The target was a STAS domain-containing protein from Acidobacteriota.

Target sequence (possibly a single domain): MRQKGNTGNLMNVRSRREGNVAVIYAGDYLNKLSGERIERECQNQLDAGCQSLILSFKETQLVNSIGVSILLGVLDAAEKVGATLVFSDLNKANNELFDMLGLSLHVKIMDDEQAAISALQPATIQNHA

Starting nanobody binder, numbered sequentially along the chain: QVQLQESGGGLVQAGGSLKLSCTASGLTLSTYSMGWFRQIARKKREFVASIRSISGRTNYLDSVKGRFIISRDDAKNTLYLQMNSLKPEDTAVYYCAAALWFSGVRFDELVDYWGQGTQVTVSS

Here is the predicted structure of the unmutated complex.
Amino acid sequence: MRQKGNTGNLMNVRSRREGNVAVIYAGDYLNKLSGERIERECQNQLDAGCQSLILSFKETQLVNSIGVSILLGVLDAAEKVGATLVFSDLNKANNELFDMLGLSLHVKIMDDEQAAISALQPATIQNHA
Amino acid sequence: QVQLQESGGGLVQAGGSLKLSCTASGLTLSTYSMGWFRQIARKKREFVASIRSISGRTNYLDSVKGRFIISRDDAKNTLYLQMNSLKPEDTAVYYCAAALWFSGVRFDELVDYWGQGTQVTVSS
């Protein structure tokens, strides 16, 4: 049996689950290779039935244009299955870059991981509490 | 300047039907994720239905699935909610909602624009 966590560890993409929310951590440098690893991990979480994804940039210092274009593919994958995706923890430089590239027109960017997790608490979860 | 205006609410007997409309101005409806929420007094807004802008994928609150149908007419810039087999527990103010394409409208904190709401009252 192939383990998703094992593949993710070998490809250096860290992720965790908090209920039905998956948090996926972009690495230090978002480029073609790391972008492809993030895309694969996002797809793995969607395949496992996750309906809510957070892409956290708290570990991310640098971003290049090829990495950004791969994130558009991640957004498409979530859209296709009706899952929600938000970004979190962009540093000032990367936030300005994402604004300039127009990404903030397509995806919600939250200040930090906890704010993003809190925003993804659906009314259905509240009804079960 | 974005406005979402709901219409079609009213009083209806249990088992009846209503069709809600939401006409958008200041945005092109096809470029947003669209949806409906409802609110019973003193309660949190509850997600009802959504339709994704690109894929057209729909999602429904479990208790309305099979009874409610979300749709849109891009030429009229209008979102619809056909509500069939209405029950007294469907009584609420219904809100049209719009969110960025890829975030979706499933969660109220991600909604970028809200309508003013239209009252639906289902009597027994």
């Amino acid at each position: 049996m192939r383990q998703k966590g094992n593949t993710g560890n070998l490809m250096n993409v860290r992720s965790r689950r908090e209920g039905n929310v998956a948090v996926i951590y972009a690495g230090d440098y978002l480029n073609k290779l790391s972008g492809e690893r993030i895309e694969r991990e996002c797809q793995n979480q969607l395949d496992a039935g996750c309906q809510s994804l957070i892409l956290s940039f708290k570990e991310t210092q640098l971003v290049n244009s090829i990495g950004v274009s791969i994130l558009l593919g991640v957004l498409d994958a979530a859209e296709k299955v009706g899952a929600t995706l938000v970004f979190s923890d962009l540093n000032k430089a990367n936030n300005e870059l994402f604004d300039m590239l127009g990404l903030s027109l397509h995806v919600k960017i939250m200040d930090d991981e906890q704010a993003a997790i809190s925003a993804l608490q659906p009314a259905t979860i509240q009804n079960h509490a | 300047q974005v406005q979402l205006q709901e219409s079609g609410g009213g009083l209806v007997q249990a088992g009846g039907s209503l069709k809600l409309s939401c006409t958008a101005s200041g945005l092109t409806l096809s470029t947003y994720s669209m949806g409906w929420f409802r609110q019973i007094a003193r309660k949190k807004r509850e997600f009802v239905a959504s339709i994704r802008s690109i894929s057209g994928r729909t999602n429904y609150l479990d208790s309305v699935k099979g009874r409610f149908i979300i749709s849109r007419d891009d030429a009229k810039n209008t979102l619809y909610l056909q509500m069939n087999s209405l029950k007294p527990e469907d009584t609420a103010v219904y809100y049209c909602a719009a969110a960025l394409w890829f975030s979706g409208v499933r969660f109220d904190e991600l909604v970028d624009y809200w309508g003013q709401g239209t009252q639906v009252t289902v009597s027994s």

All structures and outcomes reflect computed predictions of the interface, not laboratory measurements.

Mutant 1 combined S53R in the binder's CDR2 with S103N and F107R in CDR3. S53 had grazed target E79, S103 had hydrogen-bonded to target T84 and the K108 backbone, and F107 had rested against target T84, L120 and Q121. Predicted binding suffered greatly relative to the starting design. No reliable pose emerged, but arginine may have suited the partly nonpolar site of F107 poorly.

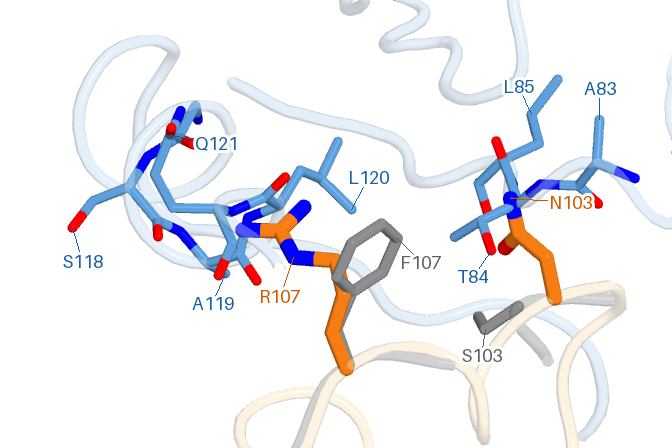
F107R and S103N laid onto the earlier design's pose near target T84, L85 and L120, with old side chains gray, new ones orange and target residues blue. The close-ups each come from a single predicted structure, whose polar contacts are dashed; the discussion ignores those that don't recur across predictions.

Mutant 2 carried R57M and S103V. In CDR2, R57 had hydrogen-bonded to the backbone of target K80 and lain against V81 and G82, while S103 had bonded to target T84 and K108. The modelled complex was much weaker and could not be placed with confidence. Neither new side chain could donate a hydrogen bond, which may have mattered beside exposed target backbone.

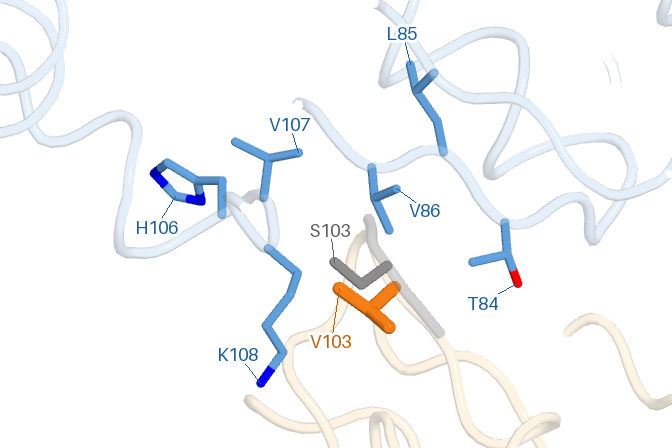
S103V with target T84, L85 and K108.

Mutant 3 paired two CDR3 mutations, W101F and S103W. W101 had only brushed target E79 and H106, whereas S103 had bridged target T84 and K108. In the prediction, the pair appeared to compromise binding severely. The pose was unresolved, although tryptophan was plausibly too bulky to replace a serine so close to the target's backbone.

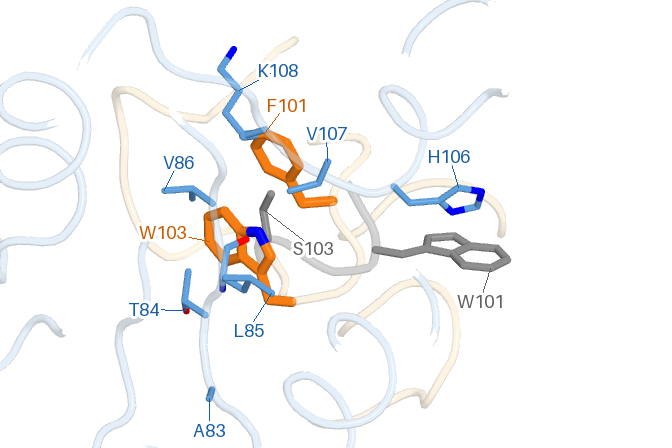
S103W and W101F with target T84, H106 and K108.

Mutant 4 introduced W101Y, at the light contact with target E79 and H106, and F107M, at the contact with target T84, L120 and Q121. Predicted affinity decreased sharply. No dependable pose was found. Methionine kept position 107 nonpolar, so the ring's shape may have mattered, though W101Y could also have been responsible.

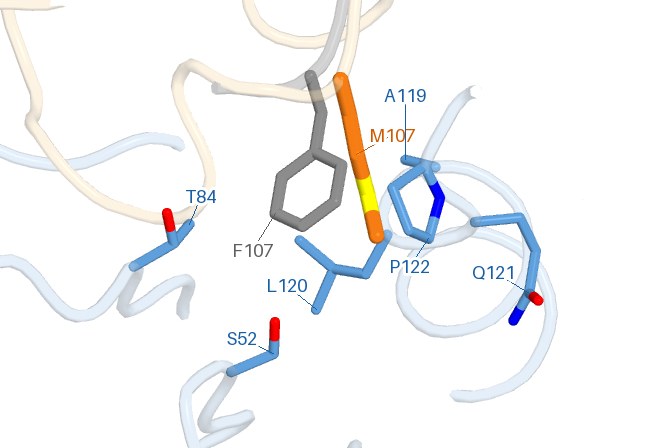
F107M laid onto the earlier design's pose near target T84, L120 and Q121.

Mutant 5 made three conservative CDR3 mutations, R106K, E109D and L110V. R106 had skimmed target T84, E109 had contacted target A119 and hydrogen-bonded to its backbone, and L110 had lain against target V86 and K108. Predicted binding suffered badly, and the pose became uncertain. All three side chains were shorter, suggesting that reach mattered as well as chemical class.

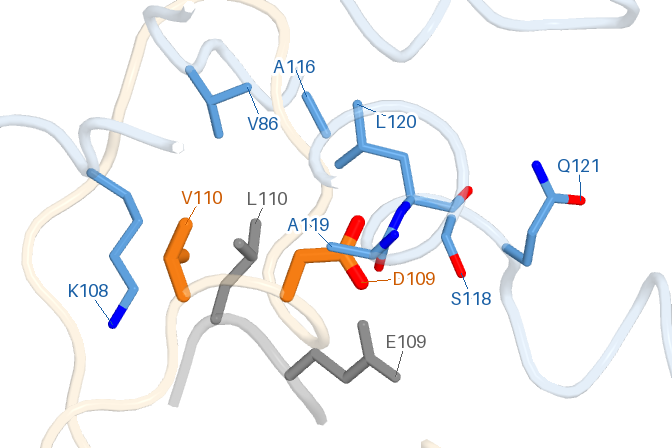
L110V and E109D laid onto the earlier design's pose near target V86, K108 and A119.

Mutant 6 combined I54T, S103N and R106Y. In CDR2, I54 had met target E79 through side-chain contact and a backbone hydrogen bond; S103 had bonded to target T84 and K108, and R106 had just reached T84. The modelled complex was far weaker, with no trustworthy pose. Every mutant replacing S103 had now fared poorly, consistent with a need for a small hydroxyl-bearing residue, although none changed it alone.

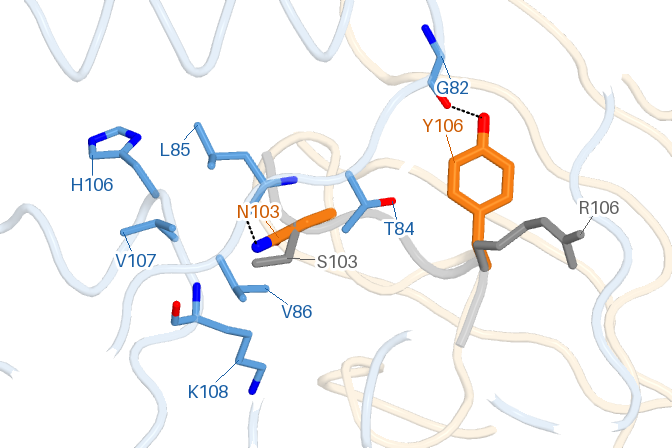
S103N and R106Y with target T84, L85 and K108.

Mutant 7 carried I54L, L100R and E109Q. I54 had contacted target E79, CDR3 residue L100 had lain against target H106 and V107, and E109 had bonded to target A119. These mutations appeared to boost predicted binding, and all were carried forward. R100 extended along target L105 to K108 and hydrogen-bonded to the S104 backbone. L54 and Q109 kept their neighbors but not their hydrogen bonds. Binder R52 also lost its salt bridge to target E79, S103 its bond to target T84, and F107 its contact with target Q121. The wider reach of R100 may have offset these losses, but its contribution was not isolated.

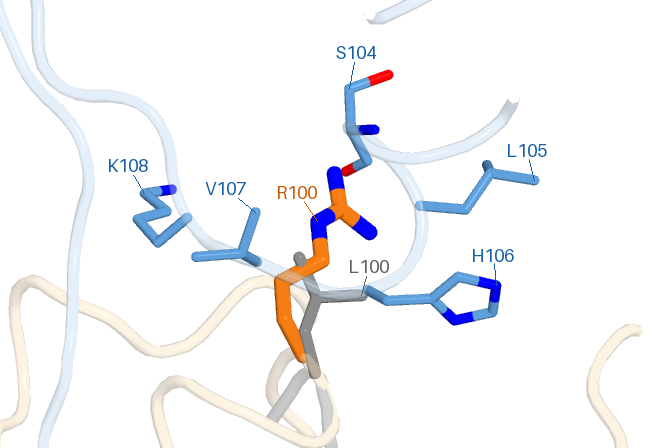
L100R with target residues S104 to K108.

Mutant 8 introduced R52A, S55Y and F107N. In CDR2, R52 had lain against target E79 and G82 and bonded to the A83 backbone, and S55 had hydrogen-bonded to E79; F107 had covered target T84 and L120. Against the best design so far, predicted affinity decreased steeply. No pose was reliable, perhaps because polar anchors in CDR2 and a nonpolar one in CDR3 were disturbed together.

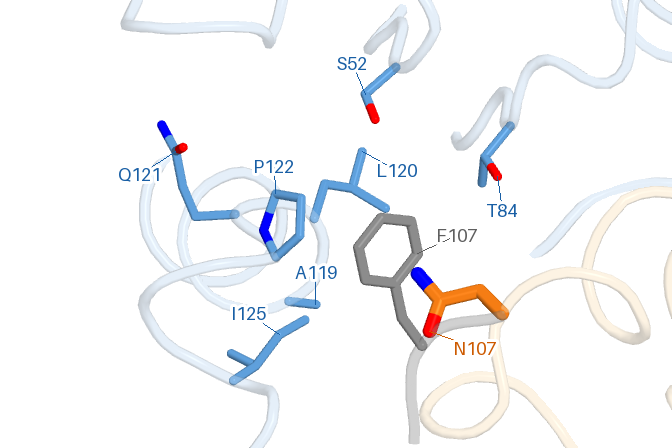
F107N with target T84, L120 and Q121.

Mutant 9 paired N59V with R106T. CDR2 residue N59 had made no persistent target contact, and R106 had only grazed target Q51 and T84. Predicted binding suffered. V59 remained away from the target, T106 still brushed target T84, and binder F107 regained target Q121. These contacts did not explain the decline.

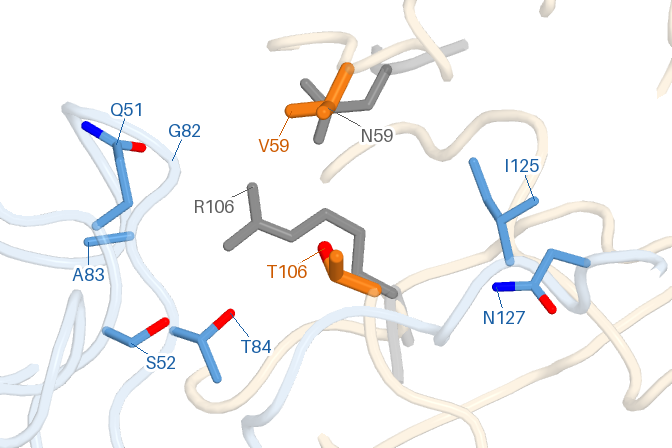
R106T and N59V with target Q51 and T84.

Mutant 10 combined R57K and R106I. R57 had bonded to the backbone of target K80 and touched V81, while R106 had lightly met target Q51 and T84. The modelled complex was much weaker and lacked a credible pose. Lysine preserved the charge at 57, so arginine's reach and hydrogen-bonding geometry may have been important, although R106I could not be excluded as the cause.

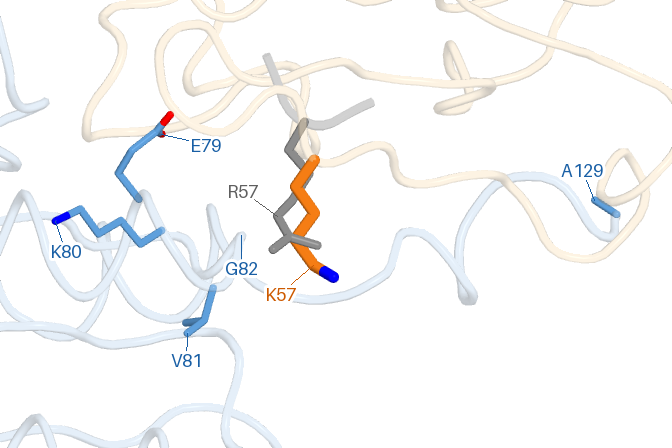
R57K with target K80, V81 and G82.

Mutant 11 reversed an earlier mutation with R100L and added W101R. R100 had spanned target S104 to K108, and W101 had by now come to lie against target H106, with a hydrogen bond between their backbones. The pair appeared to boost predicted binding strongly and was carried forward. L100 contacted target L105, H106 and V107, and R101 preserved both interactions with H106. Binder L54 regained its bond to target E79, S55 reached target K80 and framework K44 reached target T124, while R57 lost its bond to K80. Leucine plausibly suited this largely nonpolar patch, and R101 may have complemented the nearby acidic target E79. The result also cast doubt on R100 as the source of the earlier gain.

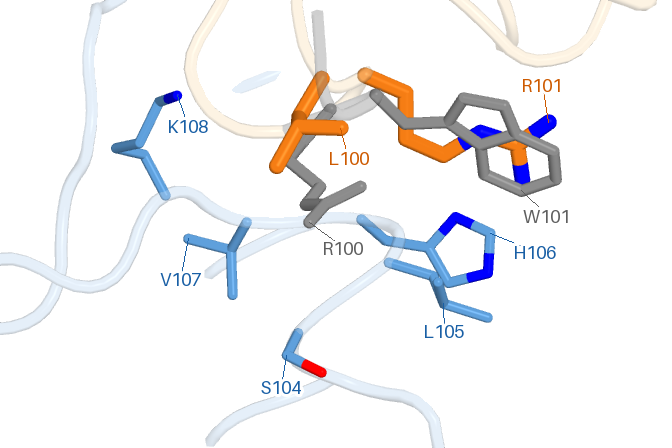
R100L and W101R with target L105, H106 and V107.

Mutant 12 carried S53P and L100F. S53 had grazed target E79, and L100 had rested on target L105, H106 and V107. Predicted affinity decreased greatly from that of the best design so far. P53 still grazed target E79, but F100 lost target V107. Binder S103 traded a bond to target L85 for one to T84, R57 regained its bond to target K80, and K44 left target T124. The rigid ring may have fitted less well than leucine, or proline may have strained CDR2.

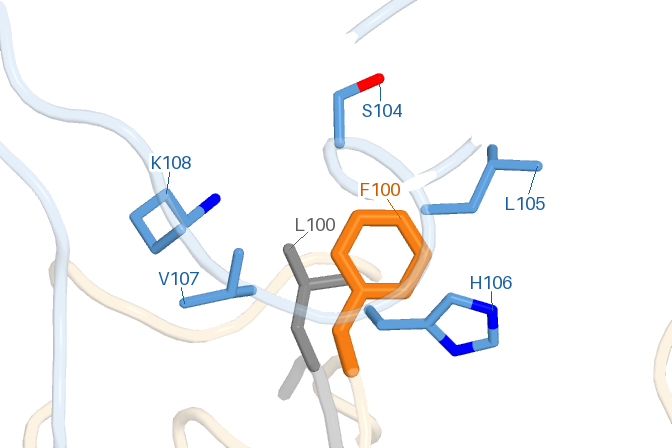
L100F with target L105, H106 and V107.

Mutant 13 introduced R52H and R57D. R52 had contacted target E79 and G82 and bonded to the backbones of G82 and A83; R57 had touched target V81 and bonded to its backbone. Predicted binding suffered severely. The pose shifted, both new residues made only glancing contacts, and binder L54 left target E79. A new salt bridge from binder R101 to E79 and a backbone bond from binder F102 to target L85 did not compensate. The arginines had probably supplied long hydrogen-bond donors for the carbonyls where the target's helix ends.

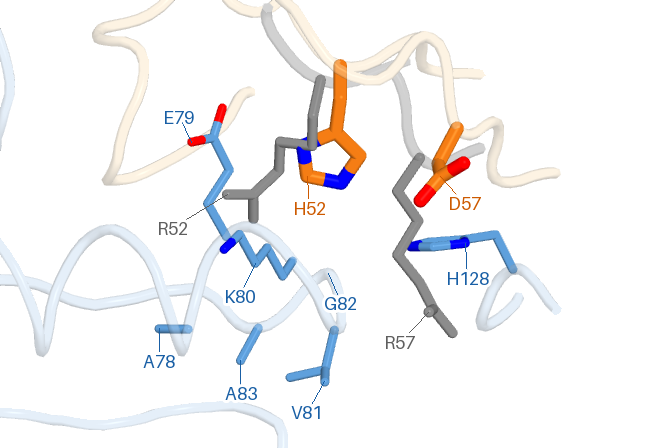
R52H and R57D with target residues E79 to A83.

Mutant 14 combined R52Y, L100P and F107E. R52 had engaged target E79, G82 and A83, L100 had covered target L105 to V107, and F107 had met target T84, L120 and Q121. The modelled complex was far weaker. In a shifted pose, Y52 only skimmed target G82 and T84, P100 exchanged target L105 for K108, and E107 merely brushed target A119 and P122. Binder S55 also lost a hydrogen bond to target E79. Removing the R52 donor group and placing a charge beside target L120 were both plausible causes.

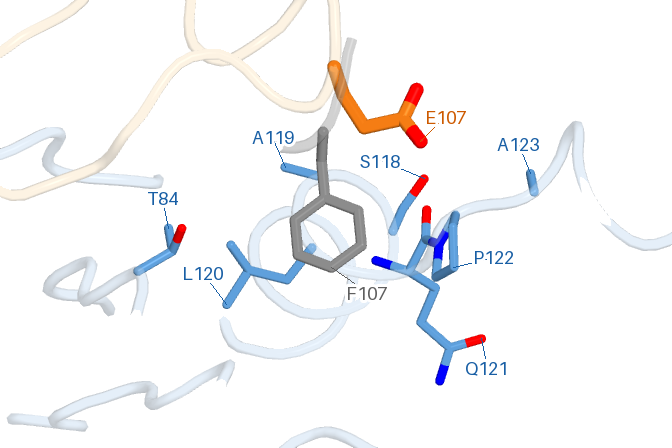
F107E with target T84, A119, L120 and P122.

Mutant 15 paired R52D with L100I, altering the contacts with target E79, G82 and A83 and with target L105 to V107, respectively. The pair appeared to compromise predicted binding heavily. No pose could be assigned reliably. Aspartate may have been repelled by target E79 and could not donate bonds to the nearby carbonyls, leaving the effect of isoleucine unclear.

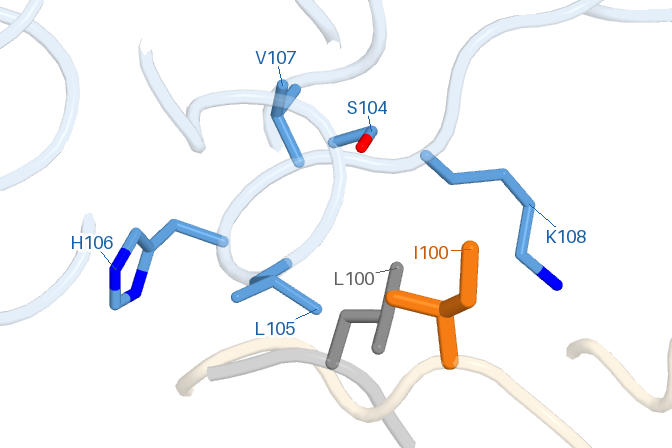
L100I with target L105, H106 and V107.

Mutant 16 carried R106Q and D108I in CDR3. R106 had only grazed target T84, and D108 had done the same with target A123. Predicted affinity increased over the best design so far, and both mutations were kept. Q106 still brushed target T84, and I108 made no lasting contact. Binder L110 gained target K108, whereas F107 lost target Q121 and Q109 lost a bond to the target S118 backbone. The contacts offered no clear explanation, though removing two peripheral charges may have altered the loop's preferred shape.

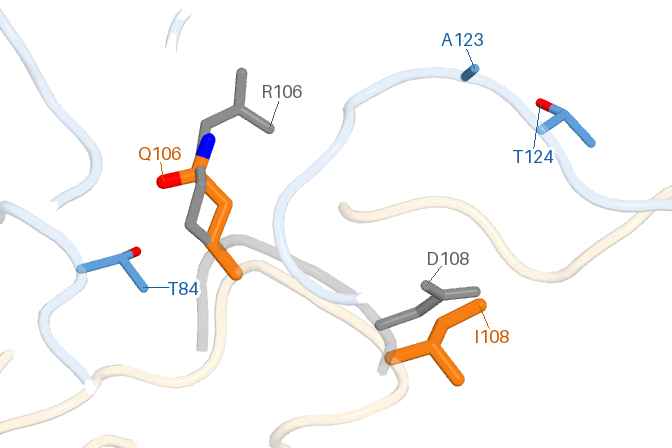
R106Q and D108I with target T84, A123 and T124.

Mutant 16 was the best design overall, with a confidently modelled interface and far better predicted binding than the start. It differed from the starting binder by I54L, W101R, R106Q, D108I and E109Q.

Final sequence: QVQLQESGGGLVQAGGSLKLSCTASGLTLSTYSMGWFRQIARKKREFVASIRSLSGRTNYLDSVKGRFIISRDDAKNTLYLQMNSLKPEDTAVYYCAAALRFSGVQFIQLVDYWGQGTQVTVSS

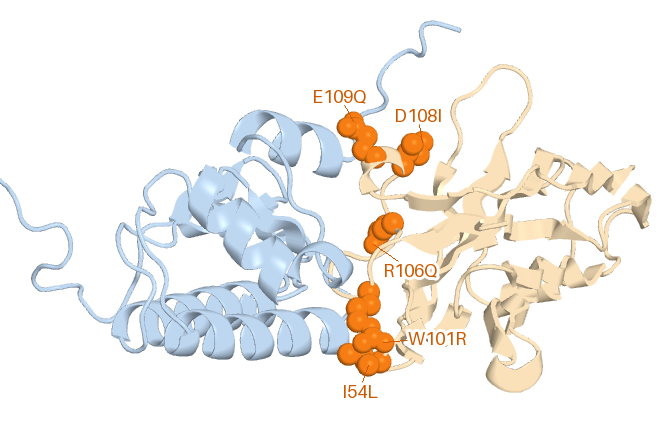
The whole final complex, with the target pale blue, the binder pale orange and side chains that differ from the start as orange spheres.

The predictions favored a binder that met the target's helix end and adjoining loop, E79 to A83, with hydrogen-bond donors: arginines at 52 and 57 for the backbone carbonyls, and S55 and the CDR2 backbone for E79. In CDR3, they favored L100 against target L105 to V107, a small S103 bonding to the backbones of target L85 and K108, F107 over target T84 and L120, and L110 against target V86, K108 and L120. Binder F102, lying against target L75, E79 and H106, and binder D112, forming a salt bridge with target K108, also carried the interface but were never varied.

Predicted gains came with mutations around this core, leaving L54, R101, Q106, I108 and Q109, although other mutants altering 54, 101, 106 or 109 fared worse. Because mutations always came in groups, individual assignments remained inferences. On that basis, the predictions argued against shortening or acidifying the CDR2 arginines, enlarging S103, or replacing the aromatic ring at 107.